Scientist: The target is bacterial arsenate reductase: MKKNVLFLCTGNSCRSQMAEGWGKYLKGDVFNFYSAGTKKHGLNPNAVKVMQEVGIDISGHESNTTDELNDVKMDFVFTVCSDAHENCPYFPGGKIIHVGFDDPPRLTQGLSEEEQILPVYRRVRDEIKEMITNIEKLMDEKK

The starting minibinder is: MKFRFRVEFFELDKNKKLLEKIDVDDFEIDEVKDEEEAYQYLMKKAKELMKEKGVKVATVEIYD

The predicted pose of the binder on its target:
């Protein structure tokens, strides 16, 4: 039986969506991946764009709230927000693993040129890929 | 209500792809109404400690 893995962020529009995309692409035969936040903000178009650059189409993903996933027993919960003032949603049950990533929308706030904006999204996209590549190690607590 | 958490902090060595536990802190959170309130207090402290320790990975487990 495949284990259920949830990625949590505040808005479920960027970091958690890119994590779900990488998870399904790299490890979808081993795990069931979900993502959620406290609010529905819709998919971030820059996140969609930079994931498409690596051949991953997340444009069909849903922006979920934690309430919408209450019926799913999560075996692992990853919280991916890094800002000390950013309150990650609480989701009870499962092992909670915190892996902090920069918030691309916040870091690019006020920028208008793609050549300034997309590199931030690409950096976080690739850091998330590294997390997913090592995800089993993050799940192994060395009993 | 009282809740106890263990937070383990890890360094991710990208070249070796190895998680190494570098620290463990235990927290006791008192006088909160439920686990969610305790978790919010804990995560605020844990994020500060992660920044101070220079790490990006931590695990959080509640224990009895």
């Amino acid at each position: 039986m495949k284990k259920n893995v949830l990625f949590l962020c505040t808005g479920n529009s960027c970091r958690s969506q890119m994590a779900e995309g990488w998870g399904k692409y790299l490890k979808g035969d081993v795990f069931n991946f979900y993502s959620a936040g406290t609010k529905k903000h819709g998919l971030n178009p820059n996140a969609v764009k930079v994931m498409q650059e690596v051949g991953i189409d997340i444009s069909g993903h849903e922006s979920n709230t934690t309430d919408e996933l209450n019926d799913v027993k999560m075996d692992f919960v990853f919280t991916v927000c890094s800002d000390a003032h950013e309150n990650c949603p609480y989701f009870p049950g499962g092992k909670i693993i915190h892996v902090g990533f920069d918030d691309p929308p916040r870091l690019t706030q006020g920028l208008s040129e793609e050549e300034q904006i997309l590199p931030v999204y690409r950096r976080v996209r690739d850091e998330i890929k590294e997390m997913i590549t090592n995800i089993e190690k993050l799940m192994d607590e060395k009993k | 209500m009282k809740f106890r958490f263990r937070v383990e902090f890890f360094e991710l060595d990208k070249n070796k792809k190895l998680l190494e536990k570098i620290d463990v802190d235990d927290f006791e959170i008192d006088e909160v109404k439920d686990e969610e309130e305790a978790y919010q207090y804990l995560m605020k402290k844990a994020k500060e400690l992660m920044k101070e320790k220079g790490v990006k990975v931590a695990t959080v487990e509640i224990y009895d």

Colleague: All structures and outcomes here are computed, not measured, so real binding may differ.

Scientist: Do phenylalanine in place of Lys47 and aspartate in place of Glu61 make this binder better or worse?

Colleague: Neither; predicted binding stays comparable. On the binder's helix, lysine's hydrogen bonds to the backbone of target Asp83 and Glu86 give way to ring contacts with Cys81 through Ala84 and His98. Binder Asp61 sits near the target's like-charged Glu141.

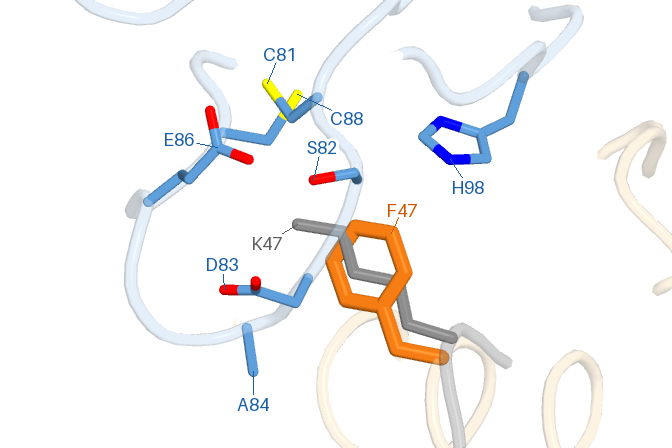
Phenylalanine (orange) in place of Lys47 (gray), with target Asp83, Glu86 and His98 (blue). Only one of the repeated predictions is pictured each time, with dashes for its possible hydrogen bonds; the text follows the consensus of the predictions, so the two can differ.

Scientist: Does isoleucine in place of both Glu35 and Glu36, with serine in place of Tyr39, hurt binding?

Colleague: Yes, predicted binding suffers, and no reliable pose emerges. All three original helix residues touch target Tyr90, and Tyr39 also meets target Ile96, so that patch probably matters.

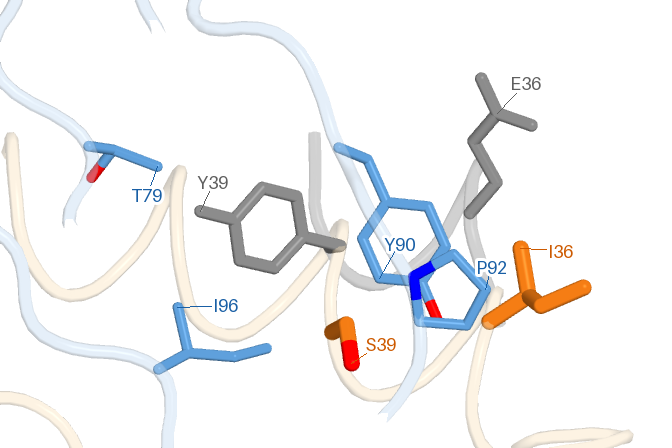
Serine in place of Tyr39 and isoleucine in place of Glu36, with target Tyr90 and Ile96.

Scientist: Are lysine in place of Ala58 and asparagine in place of Val60 an upgrade?

Colleague: No, a large predicted downgrade, with placement uncertain. The original strand residues pair backbone to backbone with target His98 and Ile96; polar side chains may disturb that pairing.

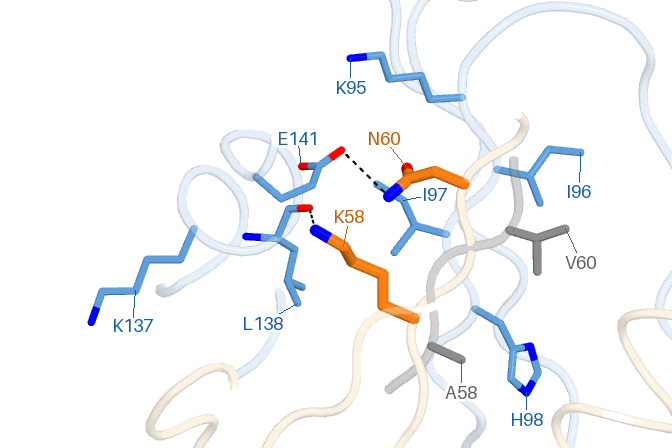
Lysine in place of Ala58 and asparagine in place of Val60, with target Ile96 and His98.

Scientist: With only phenylalanine in place of Lys47, does the binder hold differently?

Colleague: Not really; the modelled hold is similar. Ring contacts, including target Ala84, Cys88 and His98, apparently offset the lost hydrogen bonds.

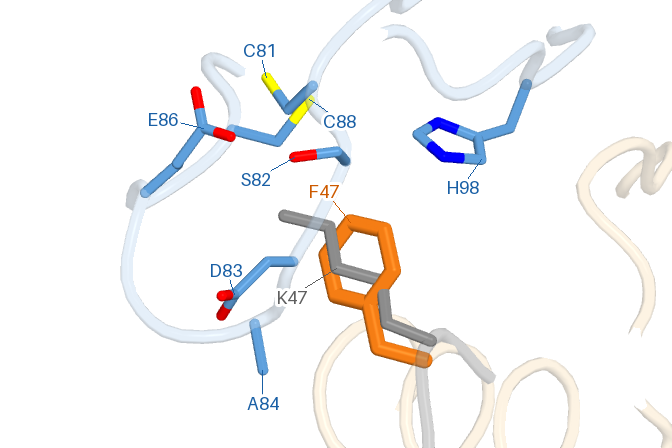
Phenylalanine in place of Lys47, with target Ala84, Cys88 and His98.

Scientist: Would tyrosine in place of Met50 and leucine in place of Lys56 loosen the hold?

Colleague: Yes, it is expected to loosen. The binder shifts, losing Met50's contact with target His98 and the backbone bond from loop residue 56 to target Gly100. Tyrosine finds no steady partner, and leucine only grazes the target.

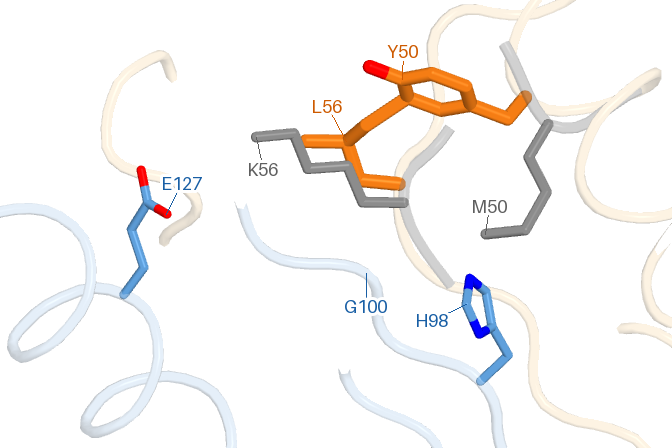
Tyrosine in place of Met50 and leucine in place of Lys56, with target His98 and Gly100.

Scientist: Do histidine in place of Gln40 and leucine in place of Tyr63 destabilize the association?

Colleague: No, it is predicted to become more stable, and this candidate becomes the baseline. The contacts don't explain why. Glutamine's bond to the backbone of target Cys88 gives way to a brush with Asn87, and position 63 makes no steady contact either way, though binder Lys47 now meets target Ser82.

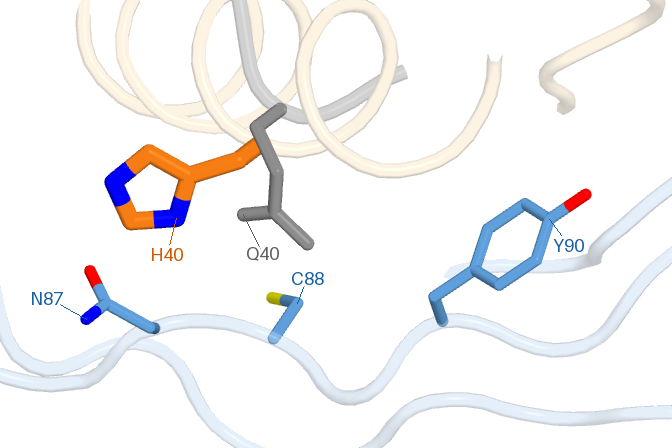
Histidine in place of Gln40, with target Asn87 and Cys88.

Scientist: Do tyrosine in place of Glu36 and histidine in place of Val60 make a better or worse binder?

Colleague: A far worse one, by prediction, without a dependable pose. The originals touch target Tyr90 and pair with target Ile96, respectively. Position 60 may again resist a polar side chain, but neither replacement is isolated.

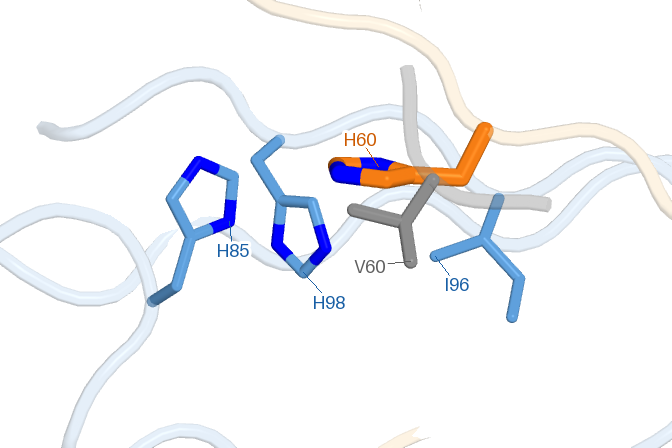
Histidine in place of Val60, with target Ile96 and His98.

Scientist: Do glycine in place of Lys16, isoleucine in place of Leu18 and phenylalanine in place of Ala58 hurt binding?

Colleague: No, they help predicted binding, and all carry forward. Phe58 keeps the backbone bond to target His98 and now also rests against it. In a shifted pose, the previously unengaged loop position 18 takes over target Leu138 from binder Leu19, while position 16 stays free. Binder Tyr39 gains bonds to the backbone of target Cys88 and Pro89.

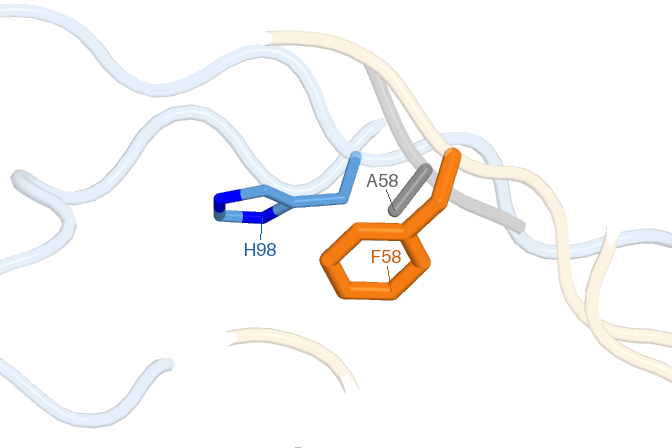
Phenylalanine in place of Ala58, with target His98.

Scientist: Are phenylalanine in place of Tyr39 and aspartate in place of Glu61 an upgrade over that baseline?

Colleague: No, a predicted sideways move, so neither stays. Removing the hydroxyl removes those backbone bonds, but the ring still meets target Tyr90 and Ile96. Asp61 forms a salt bridge with target Lys95, perhaps compensating.

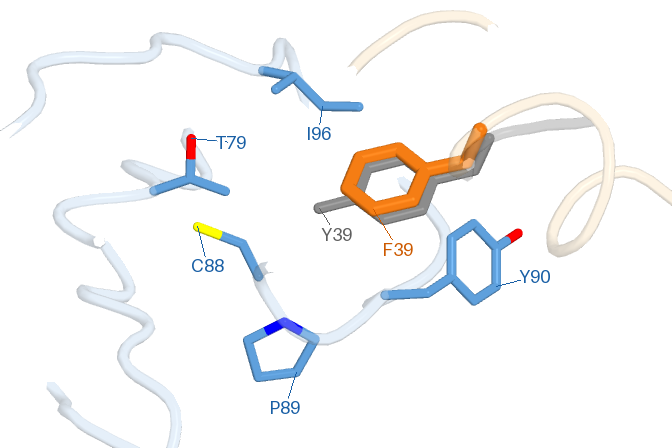
Phenylalanine in place of Tyr39, with target Pro89, Tyr90 and Ile96.

Scientist: With methionine in place of Leu12, does the binder hold differently?

Colleague: Yes, the modelled hold improves, making this the baseline. Leucine has no steady contact, whereas the longer, flexible methionine reaches from its loop to the target's hydrophobic Val99 and Phe101. Binder Gly16 gains a backbone bond to target Met131, which binder Ile18 also touches, and binder Phe10 meets target Leu138.

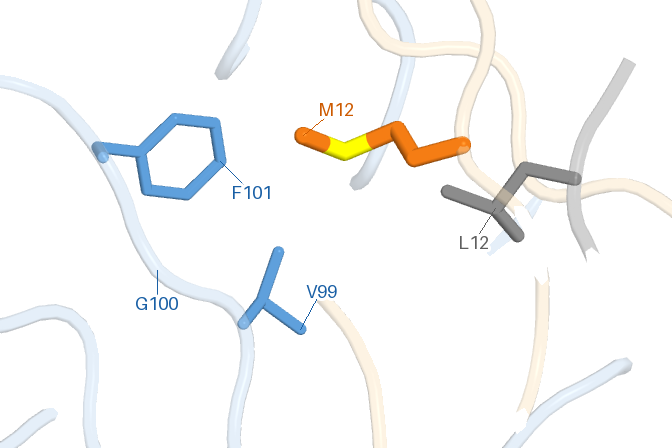
Methionine in place of Leu12, with target Val99 and Phe101.

Scientist: Would leucine in place of Glu36, valine in place of Met50 and tryptophan in place of Phe58 loosen the hold?

Colleague: Yes, it is expected to loosen. Tryptophan preserves the contacts with target His98, but the shorter valine loses that residue, and leucine meets target Pro92 instead of Tyr90. Binder Glu35 also loses its bond to Tyr90. Any of the replacements could be responsible.

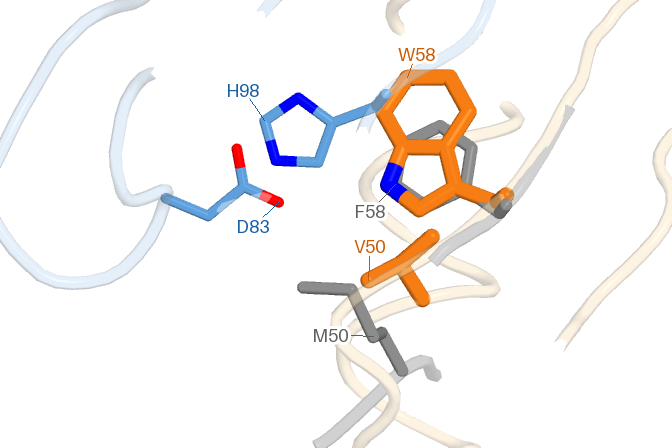
Tryptophan in place of Phe58 and valine in place of Met50, with target Asp83 and His98.

Scientist: Do tyrosine in place of Glu35, leucine in place of Lys56 and glutamate in place of Thr59 destabilize the association?

Colleague: Yes, its computed stability falls sharply. Position 35 loses its hydrogen bond to target Tyr90, while Leu56 keeps its backbone pairing. Glu59 gains a salt bridge with target Lys95 but leaves Leu138; charge may be unwelcome beside the target's hydrophobic Ile97.

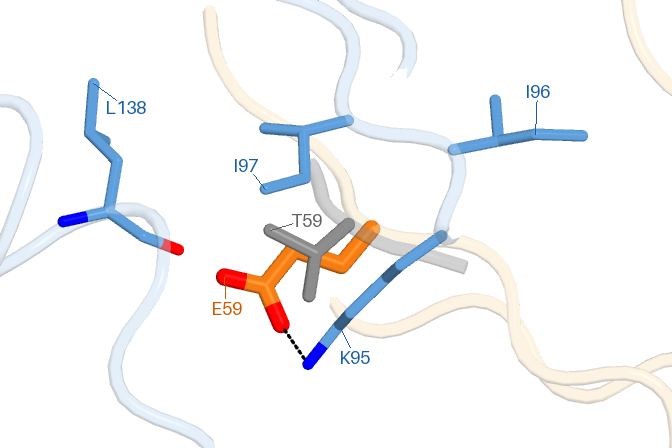
Glutamate in place of Thr59, with target Lys95, Ile97 and Leu138.

Scientist: Do isoleucine in place of Met12 and methionine in place of Glu36 make a better or worse binder?

Colleague: A worse one, as modelled. Met36 still touches target Tyr90, but isoleucine loses target Val99 and Phe101, and the loop releases target Met131. Like leucine, it probably lacks the reach.

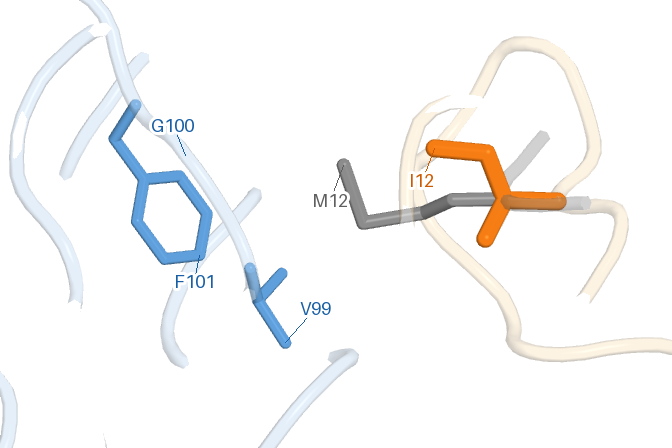
Isoleucine in place of Met12, with target Val99 and Phe101.

Scientist: Do tyrosine in place of Phe10 and methionine in place of Val57 hurt binding?

Colleague: Yes, predicted binding weakens. Of these strand residues, Met57 keeps valine's partners, target Val99 and Leu138, but the more polar Tyr10 loses Leu138. Binder Met12 also disengages.

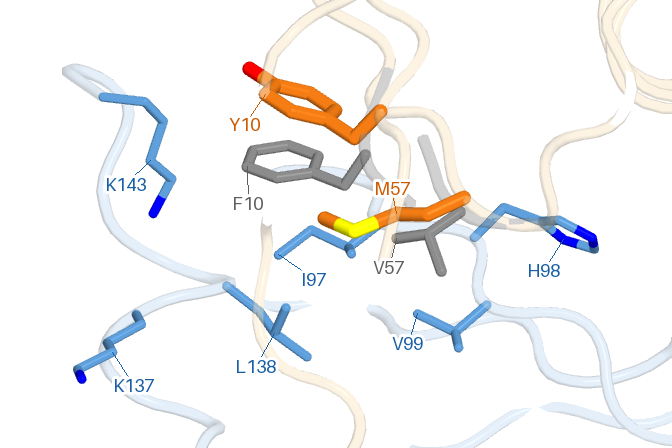
Tyrosine in place of Phe10 and methionine in place of Val57, with target Val99 and Leu138.

Scientist: Are serine in place of Gly16, glutamate in place of Lys21 and phenylalanine in place of Tyr39 an upgrade?

Colleague: No, a predicted downgrade. Phe39 retains target Tyr90 and Ile96, and the previously free position 21 just skims target Lys142. Serine trades the backbone bond to target Met131 for contact with Glu130, and binder Met12 loses its partners, suggesting this loop arrangement favors glycine's flexibility.

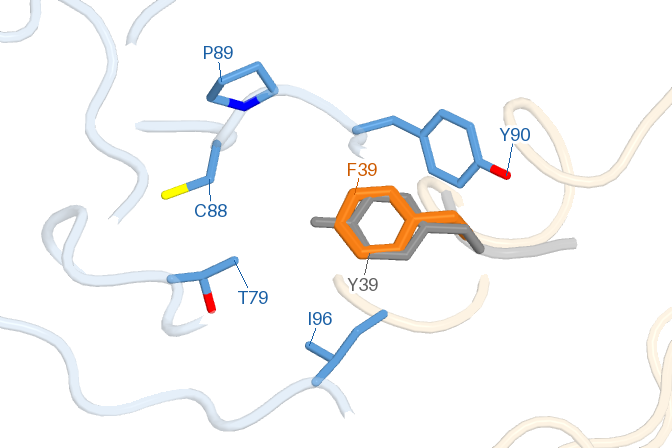
Phenylalanine in place of Tyr39, with target Tyr90 and Ile96.

Scientist: With phenylalanine in place of Lys47 and aspartate in place of Glu61, does the present baseline hold differently?

Colleague: Yes, it is predicted to hold better, and both stay. Phe47 exchanges a bond to the backbone of target Glu86 for contacts with Ala84 and His98. Position 61, previously disengaged, forms a salt bridge with target Lys95, which also bonds to binder Val60's backbone. Since this pair is neutral in the starting design, its benefit seems to depend on the intervening replacements.

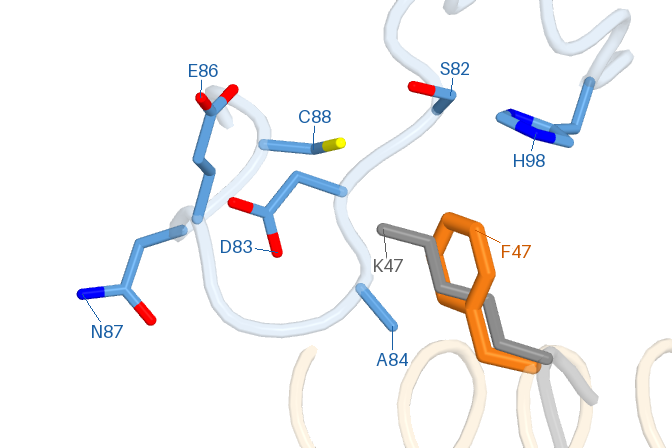
Phenylalanine in place of Lys47, with target Ala84, Glu86 and His98.

Scientist: Which candidate is best overall?

Colleague: That one, predicted to bind far better than the start: MKFRFRVEFFEMDKNGKILEKIDVDDFEIDEVKDEEEAYHYLMKKAFELMKEKGVKVFTVDILD

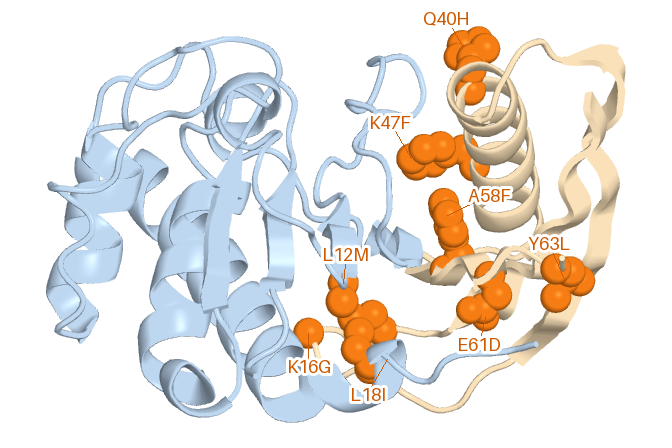
The final complex, with the target pale blue, the binder pale orange and changed side chains as orange spheres.

Scientist: What does this target want from a binder?

Colleague: The predictions favor backbone pairing of binder positions 56, 58 and 60 with target Gly100, His98 and Ile96, surrounded by hydrophobic side chains. Binder Phe47, Met50 and Phe58 gather around target His98, while Phe10, Ile18, Val57 and Thr59 cover target Leu138. Methionine at 12, the only improvement isolated to one replacement, reaches target Val99 and Phe101, apparently helped by glycine at 16. Glutamates at 35 and 36 and an aromatic ring at 39 suit target Tyr90, and aspartate at 61 can engage target Lys95.

They disfavor candidates with charge at 58 or 59, polar side chains at 60, shorter branched ones at 12 or 50, or lost contacts around target Tyr90, though these warnings rest mostly on combined replacements.